# Side-chain swaps in an antibody against a DUF2624 domain-containing protein

An arginine flanked by glutamates along one helix marks the site studied here, a helical, largely basic surface of a DUF2624 domain-containing protein from Bacillaceae. The binder was an antibody Fv, numbered sequentially along each chain and not by an antibody convention. All structures and outcomes were computed from predicted interfaces, and none was measured.

Target sequence: MKIVQQIVNKKVNNITPKELLKYSKQYNIPITDQQAHTLVSVIRQQPVNIYNLEERRNLIKQIAQVTDRETARRVNELFQQLM

Starting design: VH: QVQLVQSGAEVKKPGSSVKVSCKASGGTYSNYYIGWVRQAPGQGLEWVGSVLRSLGTANYARKFQGRVTITADKSSNIAYMELTSLRFEDTAVYYCARQFKDYVDPPGQVYLEDMDVWGQGTTVTVSS VL: QSALTQPPSASGSPGQSVTISCTGTYNDIGKHDYVSWYQQHAGKVPKLMIFEVDSRSSGVPDRFSGSKSGNTASLTVSGLQAEDEADYYCSSWDISLGESVFGGGTKLTVL

Modelled complex:
Amino acid sequence: MKIVQQIVNKKVNNITPKELLKYSKQYNIPITDQQAHTLVSVIRQQPVNIYNLEERRNLIKQIAQVTDRETARRVNELFQQLM
Amino acid sequence: QVQLVQSGAEVKKPGSSVKVSCKASGGTYSNYYIGWVRQAPGQGLEWVGSVLRSLGTANYARKFQGRVTITADKSSNIAYMELTSLRFEDTAVYYCARQFKDYVDPPGQVYLEDMDVWGQGTTVTVSS
Amino acid sequence: QSALTQPPSASGSPGQSVTISCTGTYNDIGKHDYVSWYQQHAGKVPKLMIFEVDSRSSGVPDRFSGSKSGNTASLTVSGLQAEDEADYYCSSWDISLGESVFGGGTKLTVL
Repeated sequence: MKIVQQIVNKKVNNITPKELLKYSKQYNIPITDQQAHTLVSVIRQQPVNIYNLEERRNLIKQIAQVTDRETARRVNELFQQLM
Repeated sequence: QVQLVQSGAEVKKPGSSVKVSCKASGGTYSNYYIGWVRQAPGQGLEWVGSVLRSLGTANYARKFQGRVTITADKSSNIAYMELTSLRFEDTAVYYCARQFKDYVDPPGQVYLEDMDVWGQGTTVTVSS
Repeated sequence: QSALTQPPSASGSPGQSVTISCTGTYNDIGKHDYVSWYQQHAGKVPKLMIFEVDSRSSGVPDRFSGSKSGNTASLTVSGLQAEDEADYYCSSWDISLGESVFGGGTKLTVL
């Protein structure tokens, strides 16, 4: 795994609810404050390597459960741009 | 929340054509396919084809290739399915649905996925 | 002929569990995880219940669960209720044909 990938993974796995809400506004993917806290809790329980297809898909499924199918798809598109 | 609203019922003669519309409203996200699924009376669901809203590229089931054209007008948010050379067995309810996609390997094997929002259906009856 | 094979019917009593199978090939269910399940009540439009094998769609109760093994996907409905009586369809993507494919449907009866 390249150093850039490790940096991106570290940022994802250590994201805070405030940071997640900031990115949601920046990318126009609206989420609620409660959803942001729940997603951070999910990530803390099972850290992800977004460059691993299976791990990324599992995270996207959990995002869909917390928010909705559309939001999860938009997040997956952002992850694919980092690759 | 996305809503799909379809055009009204059609009664057609064998050999003619039908064009069904599907208007997407609500939401700002549009990077998905409009899929078309039909259901003949008492029968199961059958995929006809799908069109990517942004680019207008379409996929068709082989059963309908040569008779079906599926298009999308990005400016109006309307997708269309046109089926030609109609036969009695084309009598069915035609649904449109938001169909998600995923990419497995760059540069872009596209896999079409589940359909989460469905239109109300358009009954097409082919009769003499 | 449906590309995915489902039993034409299934039944169970209230409170029991029922499993509906969906058998495809190495080009669809056996190849990837793009497997979904739809519920259709008589006269109604289909409703997405499960996507990507085992993910519940929004608002779907946790008594609906999905799984797969090899070329066969399964939908399990536990704690069966009268309102679960409906037709159930599986669906997947056939990478060889480049088509979405549906099972023939299973009529679930609640006894």

In the starting model, heavy-chain CDR-H1 lay against target Glu70, Arg73, Arg74 and Glu77. Acidic residues in heavy-chain CDR-H3 and light-chain CDR-L2 paired with target Arg57, Lys61, Arg69 and Arg73. Each round was built on the best design so far and compared with it.

## 1. Heavy-chain Phe100 to Leu

The outcome of swapping heavy-chain Phe100 to Leu was a loss of predicted binding. The CDR-H3 phenylalanine had packed against target Arg69 and Arg73, and the variant could not be placed reliably. An aromatic face can stack on arginine in a way leucine cannot, which may have mattered in this version of the loop. The swap was dropped.

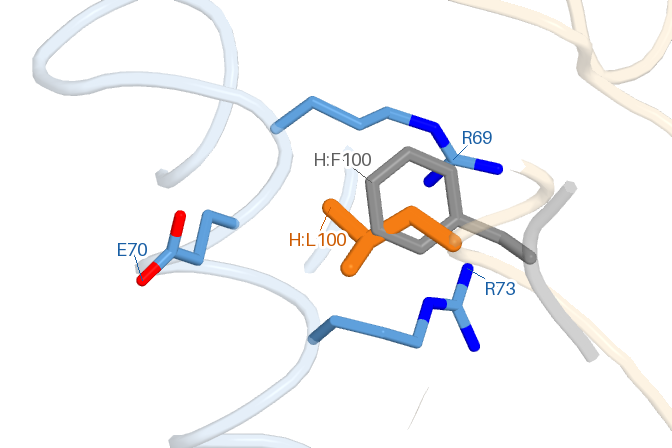
Heavy-chain Phe100 to Leu, overlaid on the earlier pose near target Arg69, Glu70 and Arg73, with the old side chain gray, the new one orange and target residues blue. Throughout, dashed lines are the polar contacts of just the one model drawn; the text follows the consensus of the predictions, so the two can differ.

## 2. Heavy-chain Arg98 to Trp, Asp102 to Ala and Asp116 to Ile; light-chain Tyr34 to Ile

Heavy-chain Arg98 to Trp, Asp102 to Ala and Asp116 to Ile, with light-chain Tyr34 to Ile, brought a large predicted loss in complex formation. Heavy-chain Arg98 had formed a salt bridge with target Glu70, while Asp102 had paired with target Arg57 and Arg73 and hydrogen-bonded to Asn76. Heavy-chain Asp116 had only grazed target Arg69, and light-chain Tyr34 had packed against and hydrogen-bonded to target Arg57.

No dependable pose emerged. Replacing so many polar groups with hydrophobic ones probably suited this charged surface poorly, but no single swap could be blamed. None was kept.

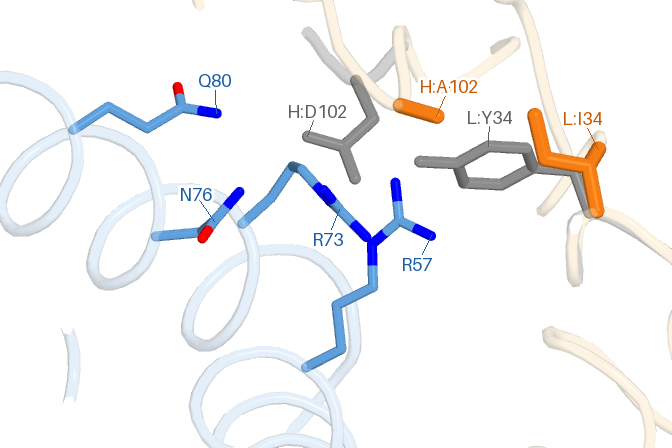
Heavy-chain Asp102 to Ala and light-chain Tyr34 to Ile, overlaid on the earlier pose with target Arg57, Arg73, Asn76 and Gln80.

## 3. Heavy-chain Tyr29 to Trp and Lys101 to Gln; light-chain Phe51 to Trp and Arg56 to Tyr

With heavy-chain Tyr29 to Trp and Lys101 to Gln, plus light-chain Phe51 to Trp and Arg56 to Tyr, predicted binding went down sharply. Heavy-chain Tyr29 had packed against target Glu70, Arg73, Arg74 and Glu77, hydrogen-bonding to the last. Light-chain Phe51, a framework residue, had rested on target Arg69. Heavy-chain Lys101 had brushed target Arg73, and light-chain Arg56 had no steady contact.

The variant's placement was uncertain. The bulkier tryptophans may have crowded the interface, although neither was isolated here. The set was discarded.

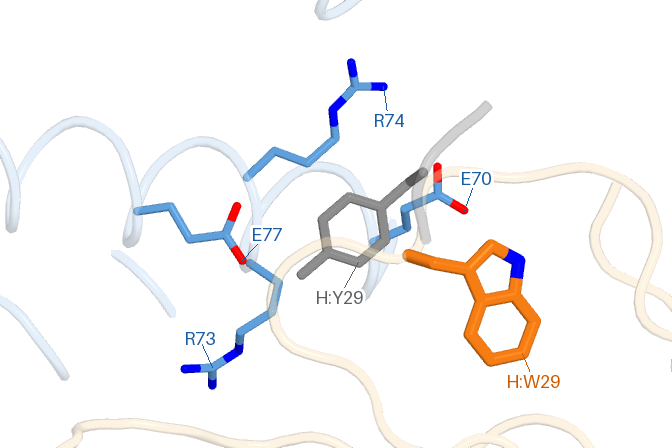
Heavy-chain Tyr29 to Trp, overlaid on the earlier pose with target Glu70, Arg73, Arg74 and Glu77.

## 4. Heavy-chain Tyr29 to Gly

Once heavy-chain Tyr29 was swapped to Gly, the antibody became a weaker predicted binder. Glycine had neither a ring to lie along the target helix nor a hydroxyl to reach target Glu77, and it may also have loosened CDR-H1. No reliable pose was obtained, and tyrosine stayed.

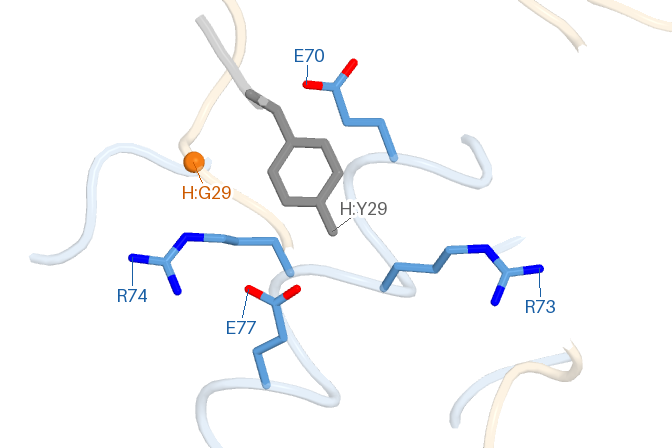
Heavy-chain Tyr29 to Gly beside target Glu70, Arg73, Arg74 and Glu77.

## 5. Heavy-chain Asp102 to Asn

When the antibody took on heavy-chain Asp102 to Asn, its predicted engagement was preserved. The neutral amide gave up the salt bridges with target Arg57 and Arg73 and the hydrogen bond to Asn76, remaining only in faint contact with Arg73.

Other residues appeared to compensate. The heavy-chain Tyr103 backbone bonded to target Asn76, heavy-chain Asp116 paired with target Arg69, and light-chain Ser55 hydrogen-bonded to target Lys61. The swap offered no advantage and was not adopted.

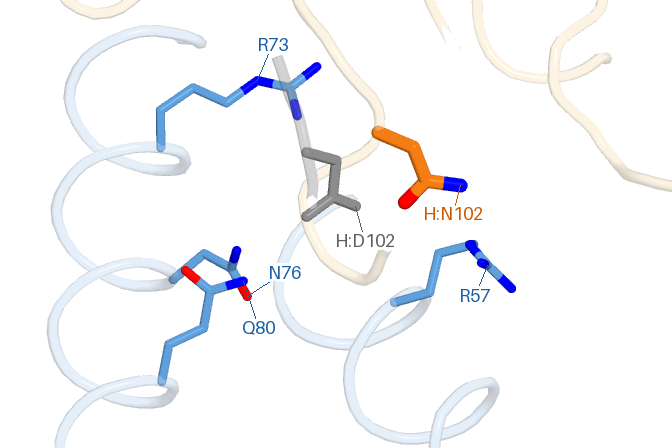
Heavy-chain Asp102 to Asn beside target Arg57, Arg73, Asn76 and Gln80.

## 6. Heavy-chain Glu113 to Ser

The outcome of heavy-chain Glu113 to Ser was a large gain in predicted binding. The CDR-H3 glutamate had formed salt bridges with target Arg69 and Arg73, which serine only skimmed. Heavy-chain Tyr103 gained packing against target Ile60, Lys61 and Ala64. Meanwhile, heavy-chain Asp102 lost its bond to target Asn76, and light-chain Tyr34 lost its packing and hydrogen bond with target Arg57.

The shorter side chain may have let the loop settle onto a more hydrophobic patch, a benefit that apparently outweighed the lost polar contacts. This variant became the best design so far.

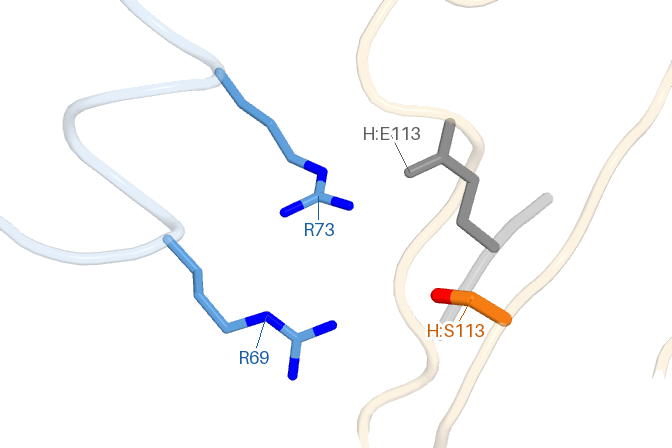
Heavy-chain Glu113 to Ser beside target Arg69 and Arg73.

## 7. Light-chain Tyr34 to Leu

Light-chain Tyr34 to Leu produced a predicted gain in complex formation. By this stage the CDR-L1 tyrosine made only glancing contact with target Arg57, and leucine did the same. The contacts therefore did not explain the improvement. The swap was carried forward alongside heavy-chain Ser113.

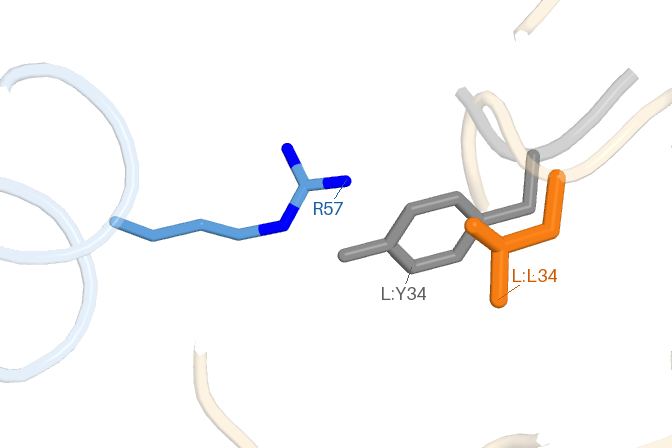
Light-chain Tyr34 to Leu beside target Arg57.

## 8. Heavy-chain Tyr29 to Phe, Phe100 to Tyr, Asp102 to Ser and Asp105 to Phe

After heavy-chain Tyr29 to Phe, Phe100 to Tyr, Asp102 to Ser and Asp105 to Phe, predicted binding fell steeply. The swaps removed the hydroxyl that bonded to target Glu77, added one to the ring against target Arg69 and Arg73, and took away a salt-bridge partner of target Arg57. They also put a large ring where Asp105 had lightly touched target Leu53. Without a trustworthy pose, their effects could not be separated, and all were dropped.

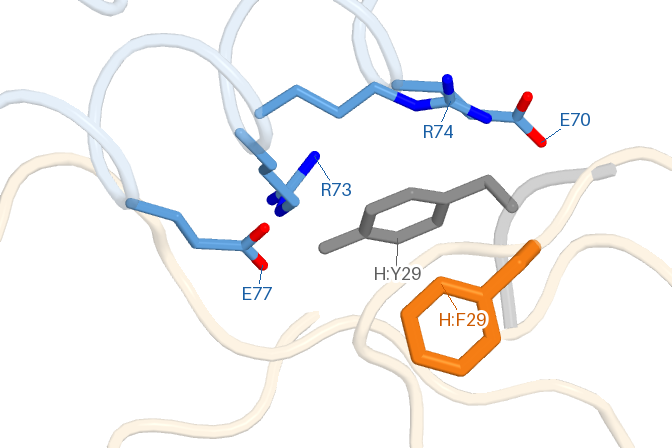
Heavy-chain Tyr29 to Phe, overlaid on the earlier pose with target Glu70, Arg73, Arg74 and Glu77.

## 9. Heavy-chain Phe100 to Pro

Once heavy-chain Phe100 was changed to Pro, the antibody became a much weaker predicted binder. The ring that had packed against target Arg69 and Arg73 was gone, and the complex could not be modelled with confidence. Proline restricts the backbone and lacks an amide hydrogen, so it may have distorted CDR-H3 as well. It was not kept.

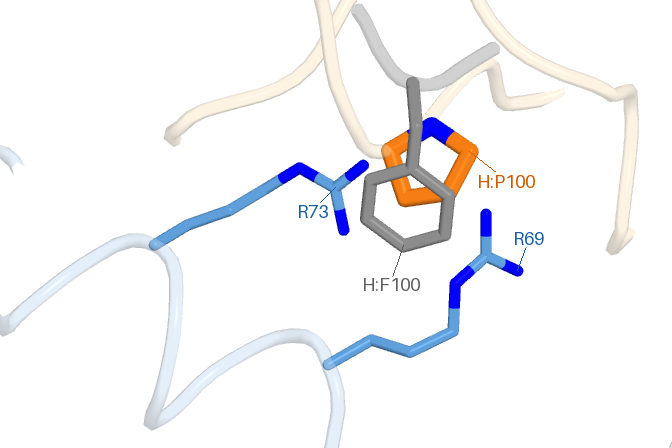
Heavy-chain Phe100 to Pro, overlaid on the earlier pose with target Arg69 and Arg73.

## 10. Heavy-chain Tyr29 to Leu

When the antibody took on heavy-chain Tyr29 to Leu, its predicted engagement was severely impaired. Leucine merely grazed target Glu70 and Arg74, losing the tyrosine's broad packing and its bond to Glu77. The hydrogen bonds from heavy-chain Thr28 to target Arg74 and from heavy-chain Asn31 to target Glu77 also disappeared, as did the salt bridge between heavy-chain Arg98 and target Glu70. Tyrosine thus seemed to hold its neighbours in position, and it was retained.

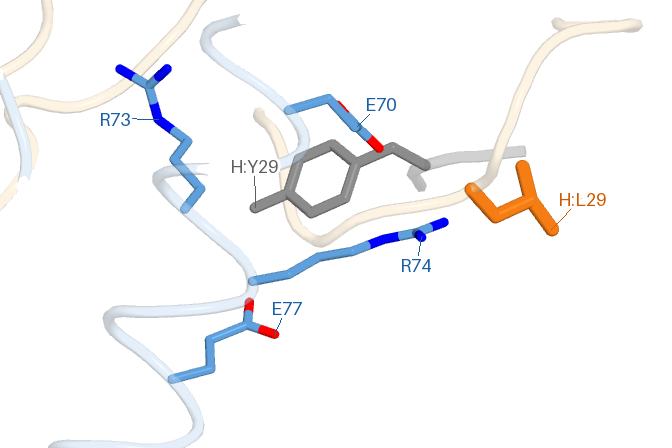
Heavy-chain Tyr29 to Leu beside target Glu70, Arg73, Arg74 and Glu77.

## 11. Heavy-chain Thr28 to Leu

The outcome of heavy-chain Thr28 to Leu was a loss of predicted binding. The CDR-H1 threonine had hydrogen-bonded to target Arg74, whereas leucine sat at the fringe of Glu70 and Arg74. A small polar group apparently suited these charged neighbours better than a larger hydrocarbon. Threonine stayed.

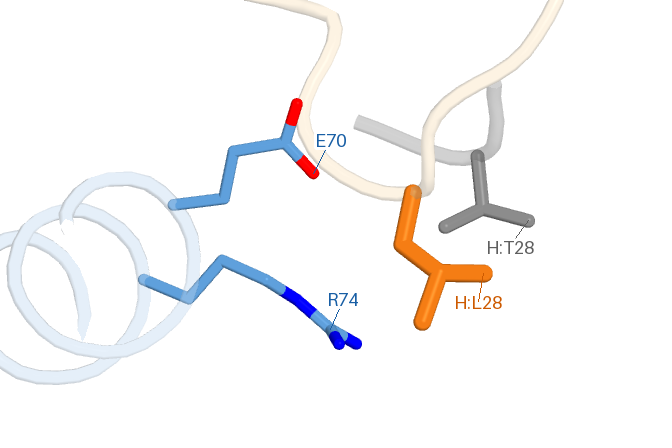
Heavy-chain Thr28 to Leu beside target Glu70 and Arg74.

## 12. Heavy-chain Ser30 to Asn; light-chain Leu34 to Tyr, Ser55 to Leu and Ile95 to Val

Heavy-chain Ser30 to Asn, with light-chain Leu34 to Tyr, Ser55 to Leu and Ile95 to Val, caused a large predicted loss in complex formation. Light-chain Leu34 had brushed target Arg57, and the others had made no lasting contact. The variant had no reliable pose. Undoing the swap from round 7 may have contributed, but the contacts did not account for so large a loss. The set was rejected.

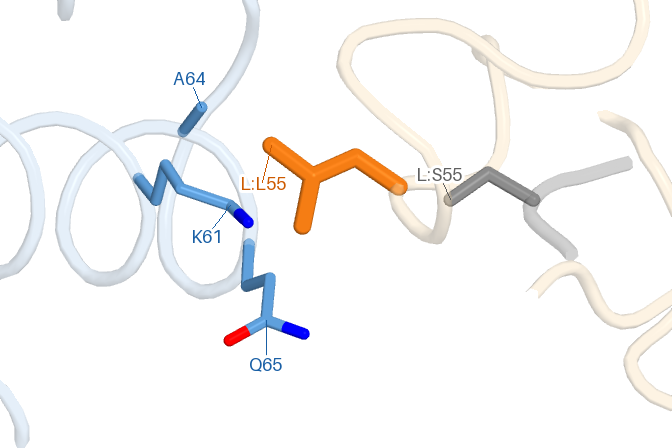
Light-chain Ser55 to Leu beside target Lys61, Ala64 and Gln65.

## 13. Heavy-chain Phe100 to Leu

With heavy-chain Phe100 to Leu, now made alongside heavy-chain Ser113 and light-chain Leu34, predicted binding stayed about level. Leucine kept the packing against target Arg73 but not Arg69, while heavy-chain Tyr103 gained packing against target Ala72. The same swap had been harmful in round 1, so the value of the aromatic ring seemed to depend on the surrounding residues. The best design so far was unchanged.

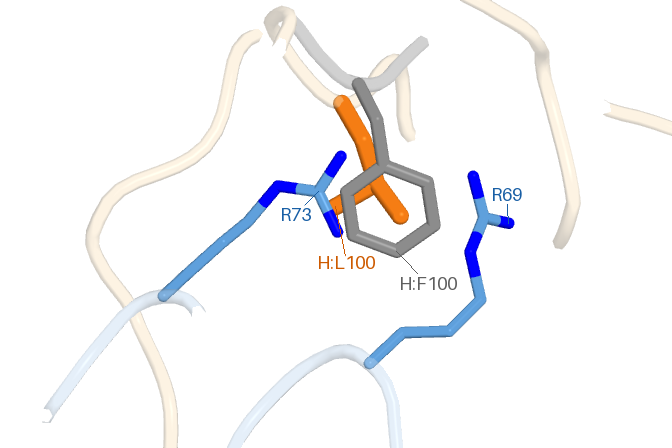
Heavy-chain Phe100 to Leu beside target Arg69 and Arg73.

## 14. Heavy-chain Phe100 to Leu, Asp105 to Glu and Ser113 to Asp; light-chain Ser57 to Gln

Once heavy-chain Phe100 to Leu, Asp105 to Glu and Ser113 to Asp were introduced with light-chain Ser57 to Gln, the antibody became a tighter predicted binder. Heavy-chain Asp113 restored salt bridges with target Arg69 and Arg73. As in round 13, heavy-chain Leu100 packed against target Arg73, and heavy-chain Tyr103 reached target Ala72. Heavy-chain Glu105 remained marginal to target Leu53, and light-chain position 57, in CDR-L2, still had no steady contact.

Aspartate, being shorter than the original glutamate, may have supplied charge without displacing the loop. It was not tested alone, however, so the gain belonged to the combination. All four swaps were carried forward.

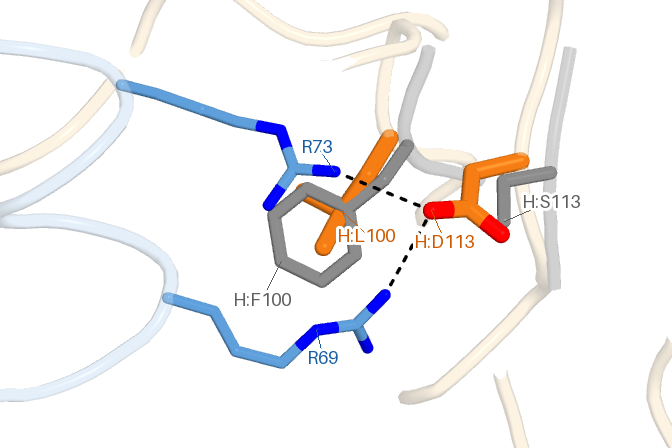
Heavy-chain Phe100 to Leu and Ser113 to Asp beside target Arg69 and Arg73.

## 15. Heavy-chain Tyr29 to Trp

When the antibody took on heavy-chain Tyr29 to Trp alone, its predicted engagement was greatly impaired. No convincing pose replaced the tyrosine's fit against target Glu70, Arg73, Arg74 and Glu77. Tryptophan is wider and carries its hydrogen-bond donor in a different place, so aromatic character by itself appeared insufficient. The swap was dropped.

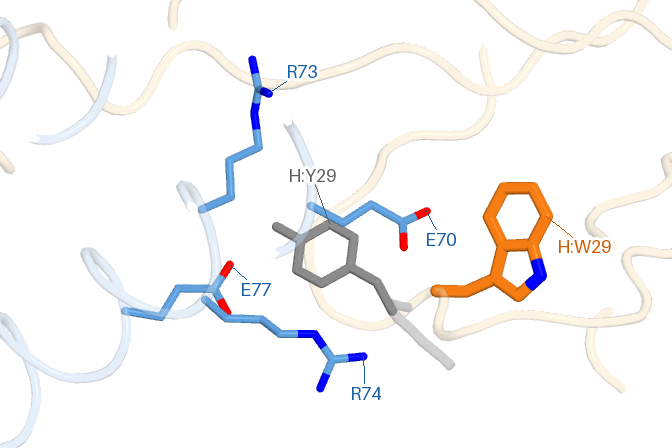
Heavy-chain Tyr29 to Trp, overlaid on the earlier pose with target Glu70, Arg73, Arg74 and Glu77.

## 16. Heavy-chain Asn31 to Thr, Val104 to Arg and Asp116 to Thr; light-chain Glu52 to Asp

The outcome of heavy-chain Asn31 to Thr, Val104 to Arg and Asp116 to Thr, with light-chain Glu52 to Asp, was a large loss of predicted binding. Heavy-chain Thr31 lost the asparagine's packing and hydrogen bond with target Glu77. Heavy-chain Val104 had packed against target Leu53, Arg56 and Arg57. Its replacement lay against target Arg57, Ile60 and Lys61 and made a backbone hydrogen bond with Arg57, but brought positive charge close to both basic residues. Heavy-chain position 116 stayed peripheral to target Arg69.

Light-chain Asp52 traded the glutamate's salt bridges with target Arg69 and Arg73 for a backbone hydrogen bond with Lys61. Heavy-chain Thr28 and Tyr29 also lost their bonds to target Arg74 and Glu77, respectively. New contacts from heavy-chain Tyr103 to target Arg69 and light-chain Asp54 to target Lys61 apparently did not compensate. The cause could not be assigned to one swap, and none was kept.

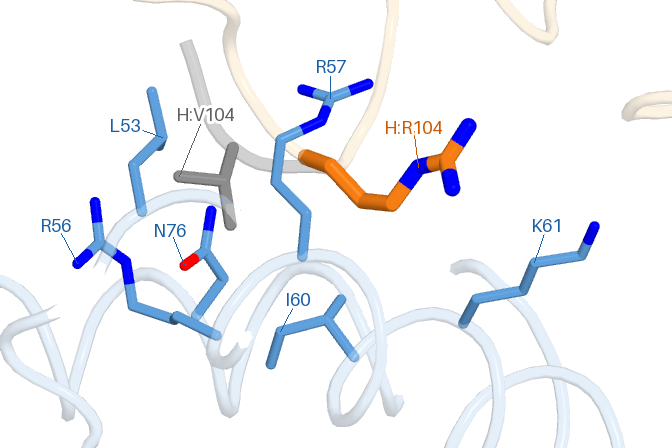
Heavy-chain Val104 to Arg beside target Leu53, Arg56, Arg57, Ile60, Lys61 and Asn76.

## 17. Heavy-chain Tyr29 to Phe

Heavy-chain Tyr29 to Phe brought a large predicted loss in complex formation. The ring still packed against target Glu70, Arg73 and Arg74, but no longer touched or bonded to Glu77. Heavy-chain Thr28 switched its hydrogen bond from target Arg74 to Glu70, and light-chain Asp33 lost a salt bridge with target Arg57. Because only a hydroxyl had been removed, its bond to Glu77 probably helped align the wider interface. Tyrosine was retained.

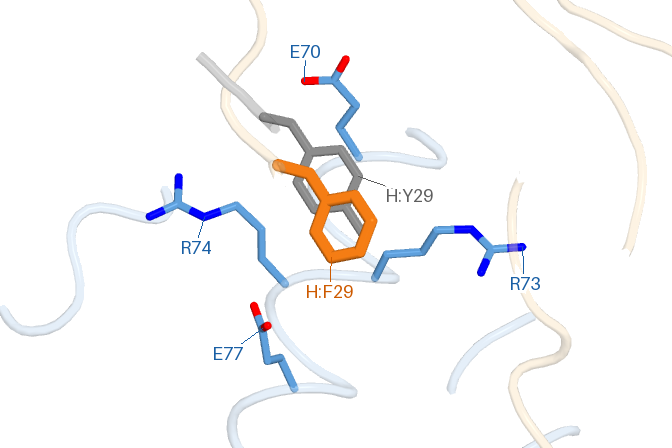
Heavy-chain Tyr29 to Phe beside target Glu70, Arg73, Arg74 and Glu77.

## 18. Heavy-chain Tyr103 to Arg

With heavy-chain Tyr103 to Arg, predicted binding hardly moved. Arginine kept the packing against target Arg57, Ile60 and Lys61 and the backbone bond with Asn76, but lost contact with Ala64, Ala72 and Arg73. It hydrogen-bonded to the backbone of target Arg57 while sitting near that residue's like charge.

Heavy-chain Val104 gained a backbone bond with target Arg57 and packing against Ile60 and Asn76, whereas light-chain Asp33 lost its salt bridge with target Lys61. These changes appeared to cancel, and the swap was not adopted.

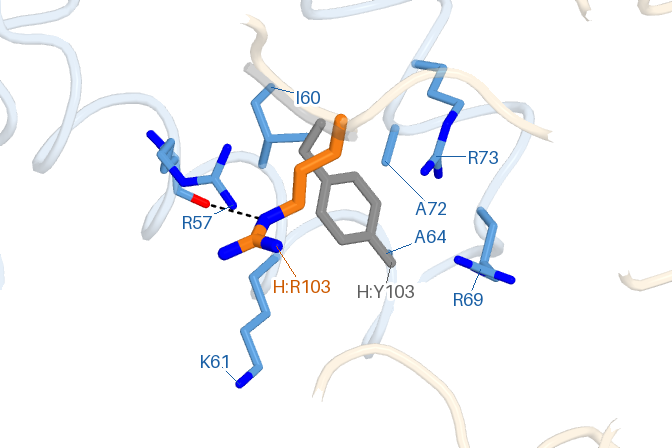
Heavy-chain Tyr103 to Arg beside target Arg57, Ile60, Lys61, Ala64, Arg69, Ala72 and Arg73.

## Final design and preferences of the target

The best design overall came from round 14. It differed from the start by heavy-chain Phe100 to Leu, Asp105 to Glu and Glu113 to Asp, and by light-chain Tyr34 to Leu and Ser57 to Gln. Its predicted binding was far better than the starting design's, and its interface was modelled with confidence.

Final design: VH: QVQLVQSGAEVKKPGSSVKVSCKASGGTYSNYYIGWVRQAPGQGLEWVGSVLRSLGTANYARKFQGRVTITADKSSNIAYMELTSLRFEDTAVYYCARQLKDYVEPPGQVYLDDMDVWGQGTTVTVSS VL: QSALTQPPSASGSPGQSVTISCTGTYNDIGKHDLVSWYQQHAGKVPKLMIFEVDSRQSGVPDRFSGSKSGNTASLTVSGLQAEDEADYYCSSWDISLGESVFGGGTKLTVL

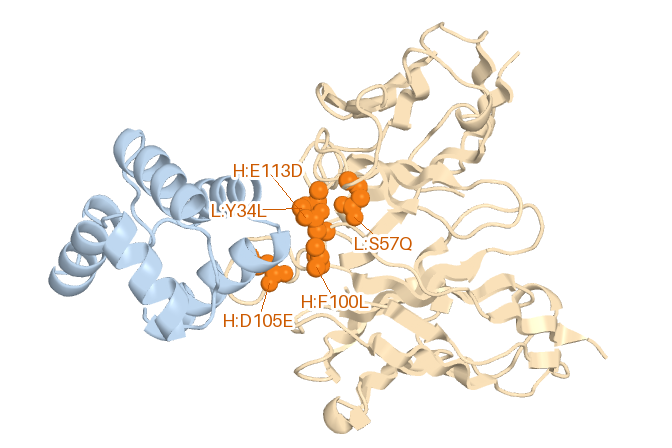
The whole final complex, with the target pale blue, the binder pale orange and side chains that differ from the start shown as orange spheres.

The predictions most clearly favored tyrosine at heavy-chain position 29, with its ring along target Glu70, Arg73 and Arg74 and its hydroxyl on Glu77. Around it, the preferred model used polar heavy-chain Thr28 for target Arg74, Asn31 for target Glu77 and positively charged Arg98 for target Glu70. Of these neighbours, only Thr28 was tested alone.

For the basic residues, the predictions favored well-placed acids. Heavy-chain Asp113 and light-chain Glu52 met target Arg69 and Arg73, with heavy-chain Asp114 also on Arg69. Light-chain Asp33 and heavy-chain Asp102 met target Arg57. Fit seemed to matter more than charge alone, since serine outperformed glutamate at heavy-chain position 113 and asparagine was tolerated at 102. Packing came from a long side chain at heavy-chain position 103 over target Ile60, heavy-chain Val104 near target Leu53, and light-chain Phe51 on target Arg69. Heavy-chain position 100 accepted phenylalanine or, in the later background, leucine against target Arg73, and light-chain position 34 came to prefer leucine.

The predictions argued against glycine, leucine, phenylalanine or tryptophan at heavy-chain position 29, leucine at 28 and proline at 100. They also disfavored combined swaps that stripped several polar partners from this charged surface.